Antibody Substitutions Against a NifU Domain

The target is a bacterial NIF system FeS cluster assembly NifU C-terminal domain-containing protein, or possibly one domain of it. The site lies on its helices and mixes hydrophobic side chains with polar and charged ones.

The target sequence: MFERVEAVIDHLRPALQSDGGDVELVDVNDGIVTLHLLGACSGCPMSTMTLKMGIERAIKQSVPEILEVIAV

The starting binder, an antibody Fv: VH: EVQLVQSGAEVKKPGSSVKVSCKASGYTLSSPAFSWVRQAPGQGLEWMGEIYSNIGLTYYAQKFQGRVTITADESTSTAYMELSSLRSEDTAVYYCARDIGFFPEFAYWGQGTLVTVSS VL: NFMLTQPHSVSESPGKTVTISCTRSSGSISEGPVQWYQQRPGSAPTTVIYRNDQRLSGVPDRFSGSIDSSSNSASLTISGLKTEDEADYYCQSYDSSTSDLVFGGGTKLTVL

Structure prediction before any mutation:
């Protein structure tokens, strides 16, 4: 499960990095993905919410077993 | 500045398919999607689906699942929407739209493509 | 899926203020960001508000967006109303349970 989620994040990471941000996969447990949003992505609440929702949408599309994505 | 230019109007018979193109020019922000939205005459906007062209992820509205296929050609910055098994209620203007970021927040819209389905 | 309900039409005089509502039928309006699009007759839509209350570059500051959790709604407010504001206005949000985008039915704004 962790490896499948990491593969999705790896596809997104170049685009995040070009905008000055990044993402770290912290954990995948019981259908819950925990992310750490880094850099320019981490300081703006509304932009952070839509970014997390977009990453969550991409993860759920490719790994339908995932129930929820949380950002820390 | 981003511009979205769509293919020209089409007249189709029921039961056939249509494929509409949308070419982007200008600089592309990281991983913006091409979305497709339609509007029947005198009606509101209806989302059909989208593709993140650089990574090939697609999303389809439940209403169009099985009838719509969205593809993209990264090398030409062009997205395509194909709608099959056309019916008269599919007569509409079809718009492509492009997101600012990783979430469907449409910032740029194409000029629209009229598809008329008539017997 | 939830629905987004808008008034069918609103009208107001130039210079006045109008508010267009967008009420979510189930679940919370706060579960996803709300966008507002303007469509003049015969034209493609254009974006005026994204992420509840952010104006797209080039949109006049007399356009504003807001969220009201108690009424489970979003609002587009246009102050200093001009005749060029006459258009159809659509709200849009995201349904996390289906991954669909949901549009409101649209509101025709007439400026008299």
């Amino acid at each position: 499960m962790f490896e499948r989620v990491e593969a999705v994040i790896d596809h997104l990471r170049p685009a995040l990095q070009s905008d000055g941000g990044d993402v770290e996969l912290v954990d995948v447990n019981d259908g819950i993905v925990t992310l750490h949003l880094l850099g320019a992505c981490s300081g703006c609440p509304m932009s952070t919410m839509t970014l997390k929702m977009g990453i969550e949408r991409a993860i759920k599309q490719s790994v339908p077993e995932i129930l929820e994505v949380i950002a820390v | 500045e981003v511009q979205l230019v769509q293919s020209g109007a089409e007249v189709k018979k029921p039961g056939s398919s249509v494929k509409v193109s949308c070419k982007a020019s200008g600089y592309t922000l990281s991983s913006p999607a091409f979305s497709w939205v339609r509007q029947a005459p005198g009606q509101g906007l209806e989302w059909m689906g989208e593709i993140y062209s650089n990574i090939g992820l697609t999303y389809y509205a439940q209403k169009f699942q099985g009838r719509v296929t969205i593809t993209a050609d990264e090398s030409t910055s062009t997205a395509y929407m194909e709608l099959s098994s056309l019916r008269s209620e599919d007569t509409a203007v079809y718009y492509c739209a492009r997101d600012i970021g990783f979430f469907p927040e449409f910032a740029y819209w194409g000029q629209g493509t009229l598809v008329t389905v008539s017997s | 899926n939830f629905m987004l309900t808008q008034p069918h039409s609103v009208s107001e005089s130039p210079g006045k203020t109008v508010t267009i509502s967008c009420t979510r039928s189930s679940g919370s309006i706060s579960e996803g960001p709300v966008q507002w699009y303007q469509q003049r007759p015969g034209s493609a839509p254009t974006t005026v508000i994204y992420r509840n209350d952010q104006r797209l570059s080039g949109v006049p500051d007399r356009f504003s967006g807001s969220i009201d959790s108690s009424s489970n709604s979003a609002s587009l407010t246009i102050s200093g109303l001009k005749t060029e504001d006459e258009a159809d206005y659509y709200c849009q949000s995201y349904d996390s349970s289906t991954s669909d985008l949901v549009f409101g039915g649209g509101t025709k704004l007439t400026v008299l």

The site takes in target residues between His11 and Asp19 and between Met46 and Gln61. Binder residues are marked HC for heavy chain or LC for light chain, and unmarked residues belong to the target. Numbering is sequential along each chain. Every structure and binding outcome here is computed, and none is measured in a laboratory.

Would HC Glu50Tyr hurt how the starting design sticks to the target? This CDR-H2 glutamate forms a salt bridge with Arg57.

Prediction: Yes, it is expected to hurt. The mutant cannot be placed reliably on the target, but a neutral tyrosine cannot keep the salt bridge, which is the likely cost. The starting design remains the running best.

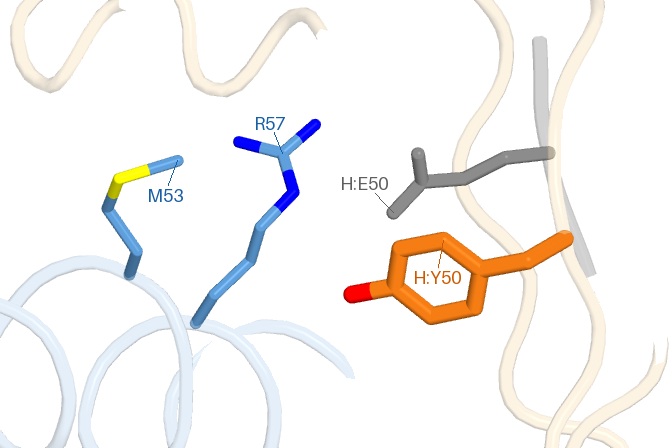
HC Glu50Tyr near target Met53 and Arg57, with the old side chain gray, the new one orange and target residues blue. Here and below, any dashes link polar atoms that lie close in one sampled model; the description keeps to bonds found in a majority of the models.

Consider HC Ile55Leu + LC Ser99Asp. The CDR-H2 isoleucine rests against His11, and the CDR-L3 serine makes a backbone hydrogen bond with Arg57. Does the pair raise, lower or preserve binding?

Prediction: It raises modelled binding and becomes the running best. HC Leu55 makes a backbone hydrogen bond with His11 and lies against Leu12 and Ala15, while LC Asp99 forms a salt bridge with Arg57. Better fit and charge pairing may both contribute, though their shares cannot be separated.

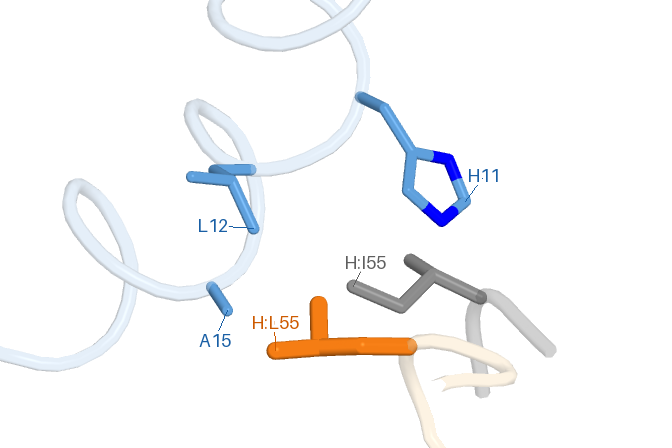
HC Ile55Leu with target His11, Leu12 and Ala15.

Could HC Leu57Ile cost the binder some of its grip? This CDR-H2 leucine only grazes Leu12, Ala58 and Gln61.

Prediction: Yes, the grip should loosen. Isoleucine settles against Ala58 and Gln61, but the backbone hydrogen bonds from HC Leu55 to His11 and HC Thr58 to Gln61 disappear. Branching next to the backbone may shift the loop. Leucine stays.

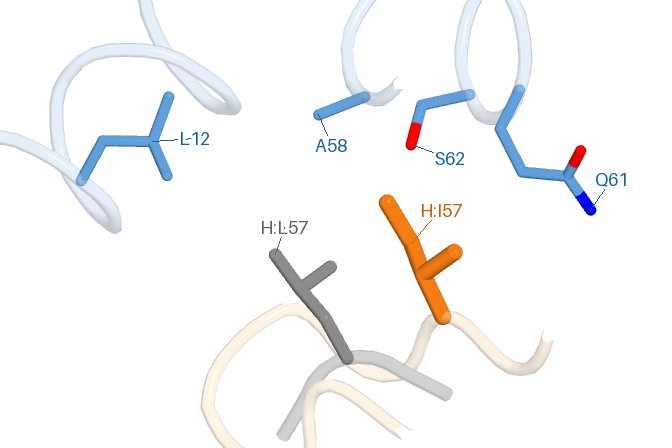
HC Leu57Ile with target Leu12, Ala58 and Gln61.

Does HC Tyr52Asp + LC Pro33Trp improve binding, or is it a liability? The CDR-H2 tyrosine brushes Arg57, and the CDR-L1 proline sits against Thr50 and Met53.

Prediction: It is a severe liability in the model, and both substitutions are dropped. No dependable bound structure emerges. Tryptophan may crowd the helix, or aspartate may leave a gap where the ring was.

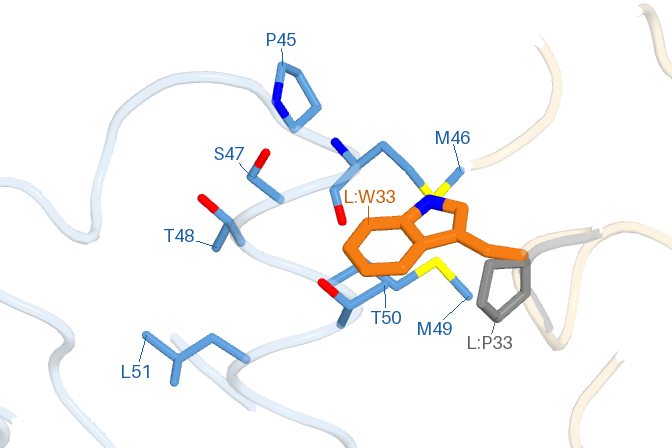
LC Pro33Trp laid onto the earlier design's pose, near target Met46, Met49 and Thr50.

Would HC Asn54Gly + HC Leu55Ile weaken binding? In CDR-H2, the asparagine skims Ala15, while the leucine meets His11, Leu12 and Ala15.

Prediction: Yes, it should, so the running best stands. Glycine makes no lasting contact, and isoleucine keeps only Leu12. This fits a preference for leucine at HC position 55, although glycine could also loosen the loop.

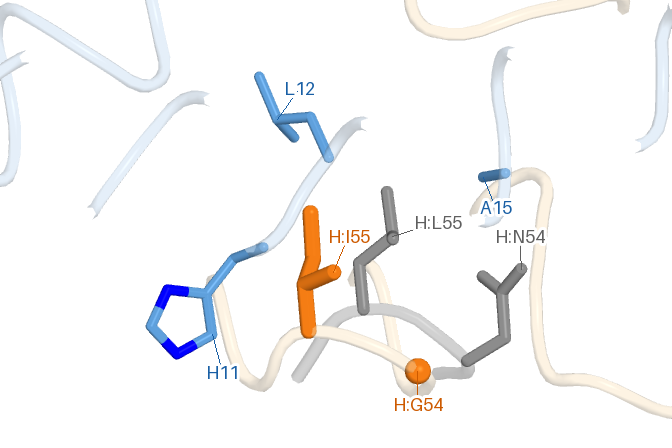
HC Asn54Gly + HC Leu55Ile with target His11, Leu12 and Ala15.

Take LC Ser30Gly, at a CDR-L1 serine just within reach of Met49. Does binding rise, fall or hold?

Prediction: It is expected to hold about level. Glycine touches Met49 just as lightly, suggesting that the hydroxyl adds little. With no clear gain, serine stays.

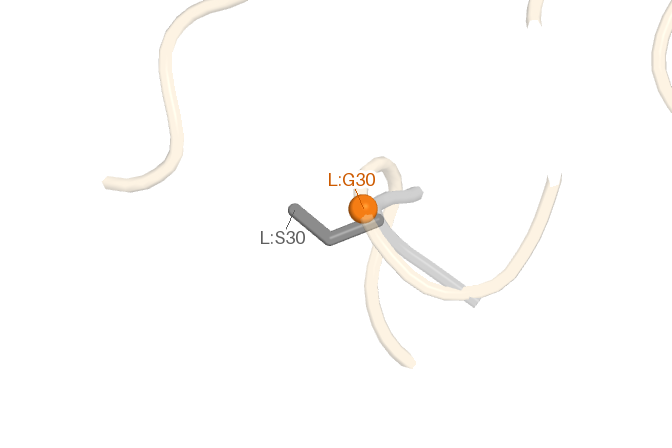
LC Ser30Gly, with no target residue close enough to draw.

Could HC Gly101His loosen the binder's hold? This CDR-H3 glycine has no consistent contact with the target.

Prediction: Yes, the computed hold loosens, and glycine is kept. Histidine adds a hydrogen bond to Asp19, so the contacts do not explain the result. Perhaps the loop needs glycine's small size or backbone freedom.

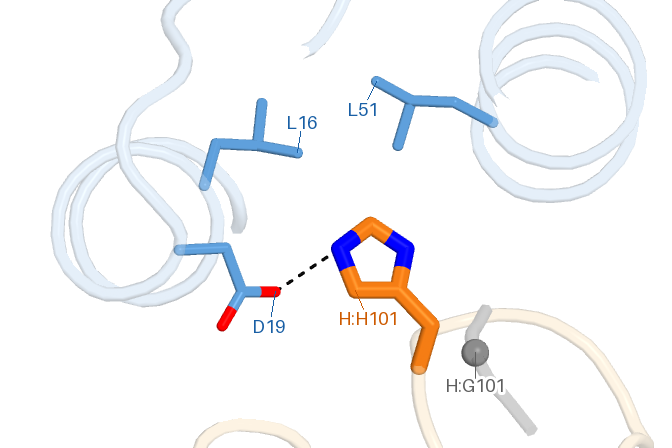
HC Gly101His with target Leu16, Asp19 and Leu51.

Is HC Thr58His + LC Asp99Gln an improvement or a liability? The CDR-H2 threonine has a backbone hydrogen bond with Gln61, and the aspartate pairs with Arg57.

Prediction: It is a likely liability and is set aside. Histidine preserves the bond with Gln61, but glutamine trades the salt bridge for a backbone hydrogen bond, and HC Phe103 loses contact with Arg57. The missing charge is a plausible cause, though neither substitution is tested alone.

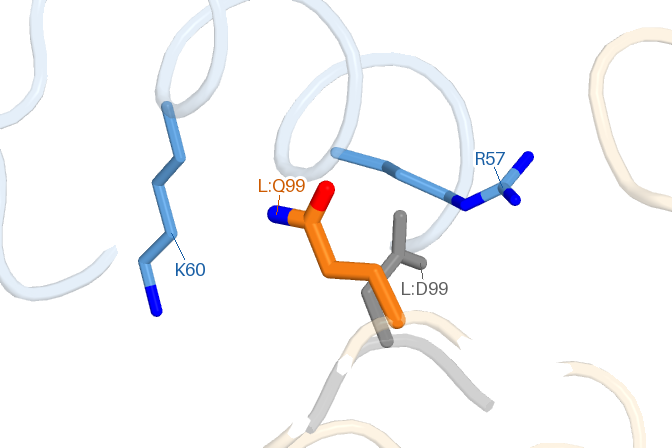
LC Asp99Gln with target Arg57 and Lys60.

Would HC Tyr59Asp + LC Ser30Lys hurt binding? The CDR-H2 tyrosine lies against Arg57 and Gln61 and hydrogen-bonds to the backbone of Ala58, while the serine grazes Met49.

Prediction: Yes, it is predicted to hurt badly, and neither is kept. The mutant has no trustworthy placement on the target. Losing so well connected a ring could explain this, but the lysine may share the blame.

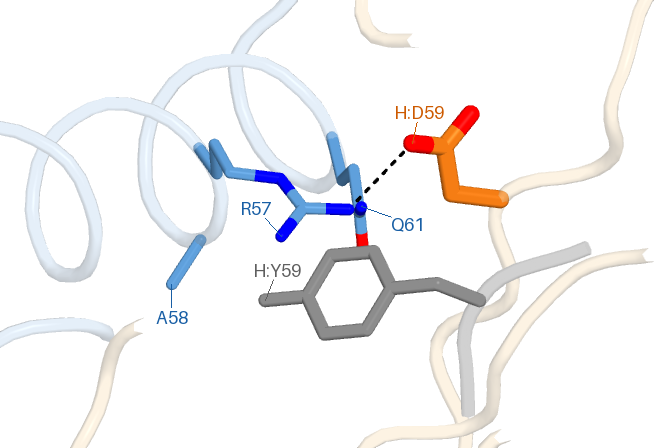
HC Tyr59Asp with target Arg57, Ala58 and Gln61.

Consider HC Ser31Tyr, where a CDR-H1 serine makes faint contact with Ala15 and Asp19. Does it raise, lower or preserve binding?

Prediction: It raises predicted binding, and this mutant becomes the running best. Tyrosine both leans on Asp19 and hydrogen-bonds to it. The longer side chain apparently spans a gap that serine leaves open.

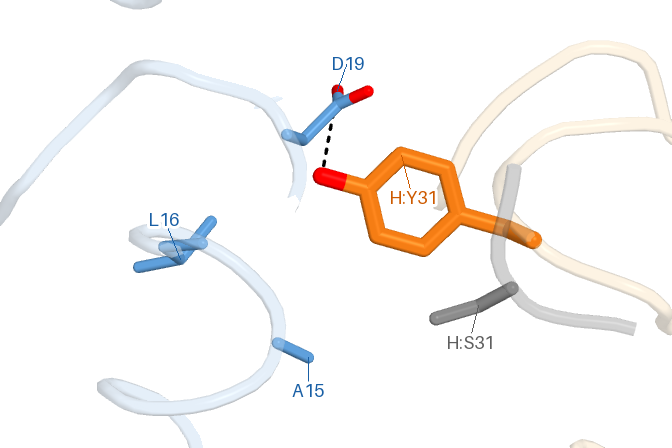
HC Ser31Tyr with target Ala15, Leu16 and Asp19.

Could HC Phe102Val + HC Phe103Leu cost some grip? In CDR-H3, the first ring nestles among Leu12, Leu51, Gly54 and Ile55, and the second meets Thr50, Met53 and Arg57.

Prediction: Yes, the modelled grip loosens greatly, so both rings stay. Valine touches Leu16, Leu51 and Gly54, and leucine touches Thr50, Met53 and Gly54. Hydrogen bonds from HC Ser30 to Asp19 and HC Leu55 to His11 are lost. The smaller side chains probably fill this hydrophobic surface less well and let the binder shift.

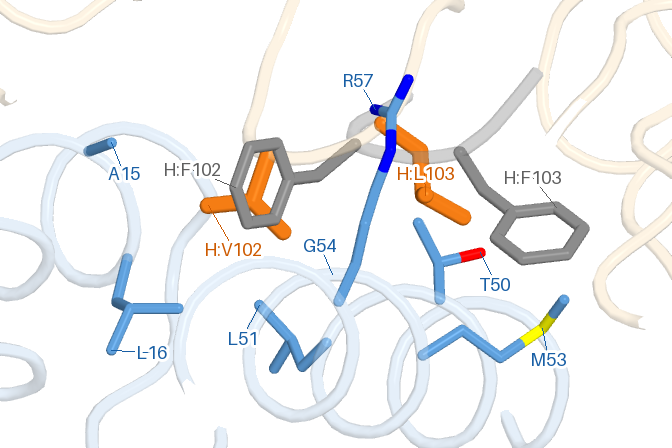
HC Phe102Val + HC Phe103Leu with target Leu16, Thr50, Leu51, Met53, Gly54 and Arg57.

Does HC Phe34Leu improve binding, or is it a liability? This CDR-H1 phenylalanine makes no sustained contact with the target.

Prediction: It is a large computed liability and is discarded. Leucine makes no such contact either, yet HC Ser30 loses its bond to Asp19, and HC Phe102 moves from Gly54 toward Ala15 and Leu16. The original ring may support the binding loops from within.

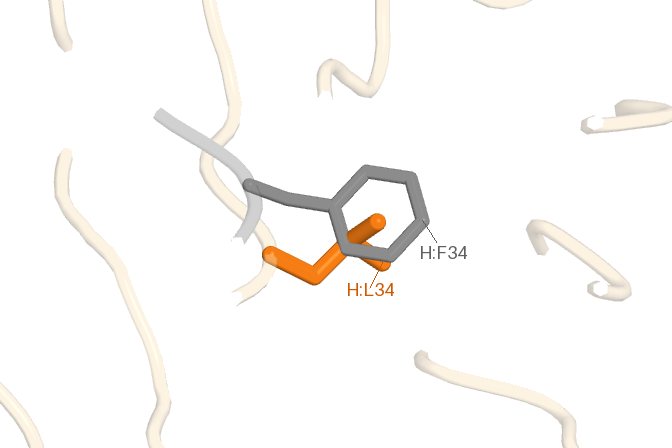
HC Phe34Leu, with no target residue near enough to show.

Would LC Pro33His hurt how the binder sticks? The proline rests on Thr50 and Met53.

Prediction: Yes, it should hurt a great deal, and proline remains. No reliable complex is found, so the new contacts are unknown. Proline's compact, rigid ring may shape CDR-L1 and fit the helix in a way that larger side chains cannot.

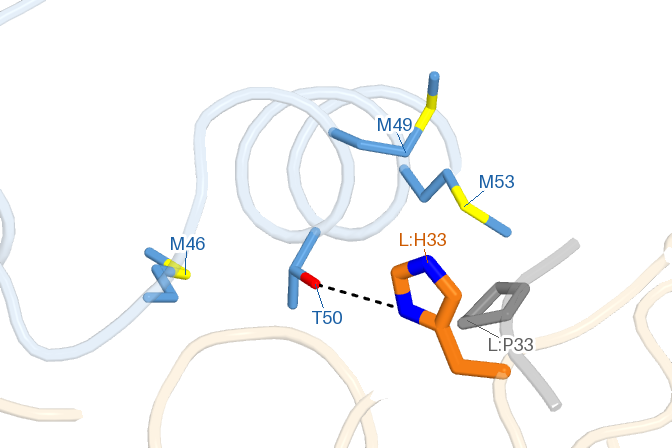
LC Pro33His with target Met46, Met49, Thr50 and Met53.

Take LC Gly32Ala, at a CDR-L1 glycine that skims Met49 and Met53. Does it strengthen, weaken or preserve binding?

Prediction: It roughly preserves modelled binding. Alanine skims the same methionines, so its methyl group seems to fit without adding anything. The running best keeps glycine.

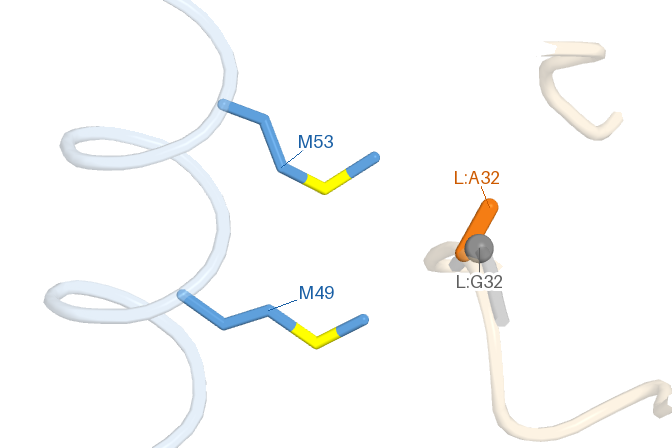
LC Gly32Ala with target Met49 and Met53.

Could LC Glu31Ser cost the binder some of its hold? This CDR-L1 glutamate has only glancing contact with Met49 and Met53.

Prediction: No, the hold should stay much as before. Serine's contacts are equally light, and LC Arg51 gains a hydrogen bond to Thr50 without evident benefit. The charge here appears unimportant, and the substitution is not carried forward.

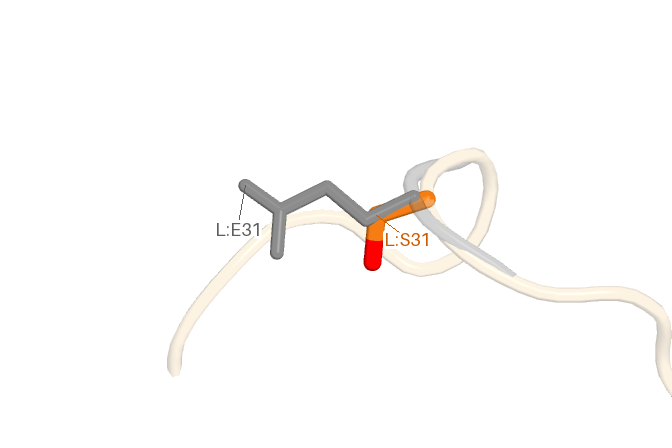
LC Glu31Ser, with no target residue close enough to appear.

Is HC Phe103Ile an improvement or a liability? The ring lies across Thr50, Met53 and Arg57.

Prediction: It is an expected liability, so phenylalanine stays. Isoleucine keeps Thr50 and Met53 but loses Arg57. HC Phe102 and LC Tyr94 gain hydrogen bonds with Arg57, while HC Ser30 and HC Tyr59 lose theirs with Asp19 and Ala58. Like leucine earlier, isoleucine seems to lack the reach and flat face that suit the arginine.

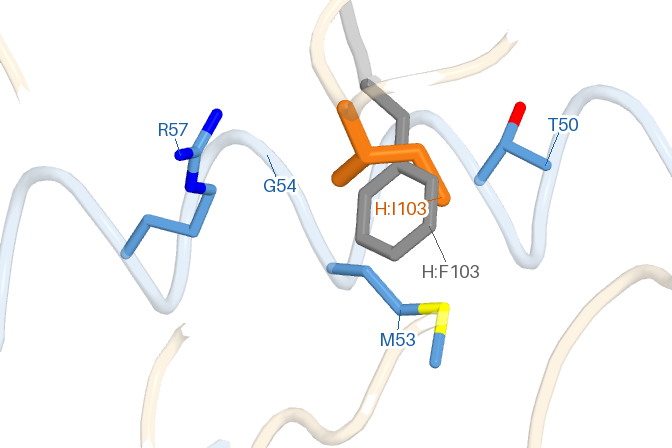
HC Phe103Ile with target Thr50, Met53, Gly54 and Arg57.

Would LC Pro33Leu + LC Tyr94Trp weaken binding? The proline meets Thr50 and Met53, and the CDR-L3 tyrosine meets Met53 and Arg57.

Prediction: Yes, computed binding falls sharply, and the pair is dropped. Tryptophan keeps the tyrosine's partners, leucine exchanges Met53 for Met49, and HC Phe102 loses Leu51. A need for proline would fit all three mutants at LC position 33, though tryptophan's bulk may also matter here.

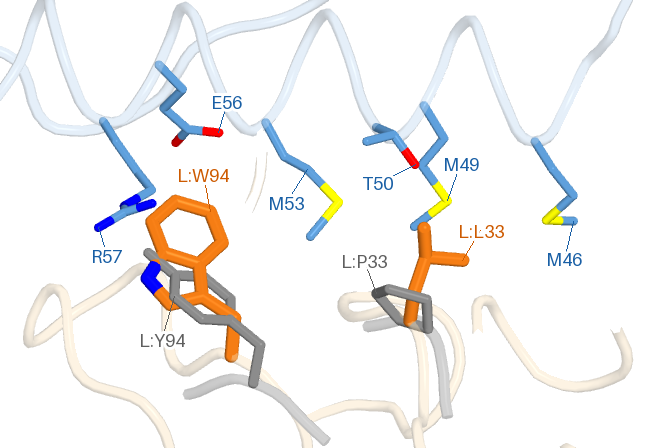
LC Pro33Leu + LC Tyr94Trp with target Met49, Thr50, Met53 and Arg57.

Consider HC Tyr52Trp, at the tyrosine that brushes Arg57. Does it raise, lower or preserve binding?

Prediction: It lowers predicted binding by a wide margin, and tyrosine stays. Tryptophan reaches Leu12 and several contacts form nearby, but HC Phe102 slips from Gly54 toward Leu16. A similar slip accompanies HC Phe34Leu, so tyrosine's particular size may help seat CDR-H3.

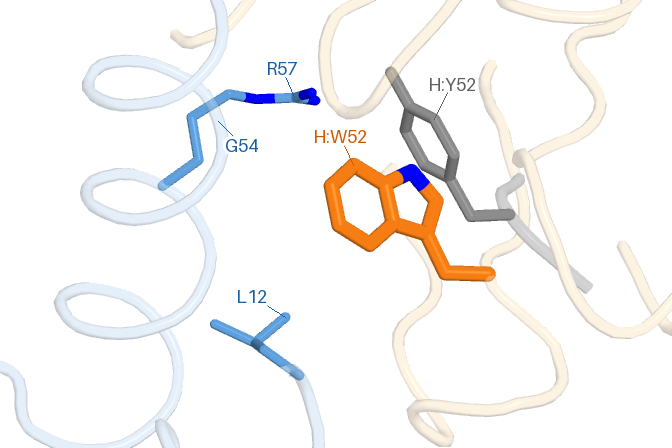
HC Tyr52Trp with target Leu12, Gly54 and Arg57.

The best design overall carries HC Ser31Tyr + HC Ile55Leu + LC Ser99Asp. It is predicted to bind far better than the start, with moderate confidence in the modelled interface.

Its sequence: VH: EVQLVQSGAEVKKPGSSVKVSCKASGYTLSYPAFSWVRQAPGQGLEWMGEIYSNLGLTYYAQKFQGRVTITADESTSTAYMELSSLRSEDTAVYYCARDIGFFPEFAYWGQGTLVTVSS VL: NFMLTQPHSVSESPGKTVTISCTRSSGSISEGPVQWYQQRPGSAPTTVIYRNDQRLSGVPDRFSGSIDSSSNSASLTISGLKTEDEADYYCQSYDSSTDDLVFGGGTKLTVL

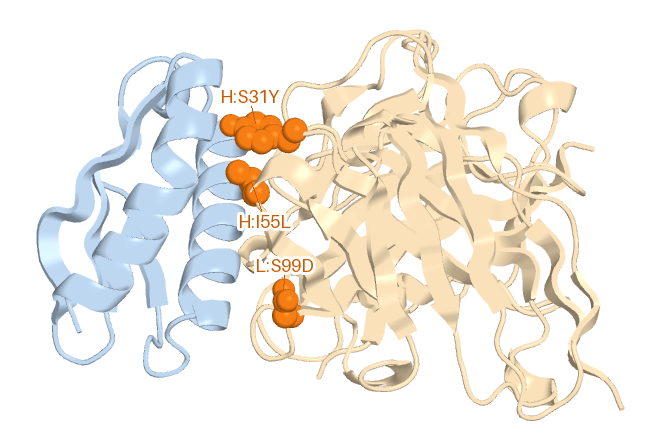
The final complex, with the target pale blue, the binder pale orange and the side chains of HC Ser31Tyr + HC Ile55Leu + LC Ser99Asp as orange spheres.

What, then, does this target want from a binder? Around Arg57, the predictions favor two acidic partners, HC Glu50 and LC Asp99, with the rings of HC Tyr59, HC Phe103, HC Pro104 and LC Tyr94 against the arginine. Over the hydrophobic surface they favor aromatic side chains, with HC Phe102 among Leu12, Leu51, Gly54 and Ile55, and HC Phe103 on Thr50 and Met53. Compact LC Pro33 shares those last two partners, while LC Arg51 covers Met46, Ser47 and Thr50.

Toward the edges, the favored design makes hydrogen bonds: HC Ser30 and the long HC Tyr31 with Asp19, and backbone bonds from HC Leu55 to His11 and HC Thr58 to Gln61. The evidence for HC Leu55 and LC Asp99 comes only from paired substitutions. LC positions 30 to 32 tolerate the small replacements tried, without gain.

The predictions argue against removing the acids near Arg57, shrinking the CDR-H3 rings, replacing LC Pro33 with something larger or putting isoleucine at HC position 57. They also favor leaving HC Phe34, HC Tyr52 and HC Gly101 alone. These residues hardly touch the target, yet changing them weakens modelled binding even when new contacts appear.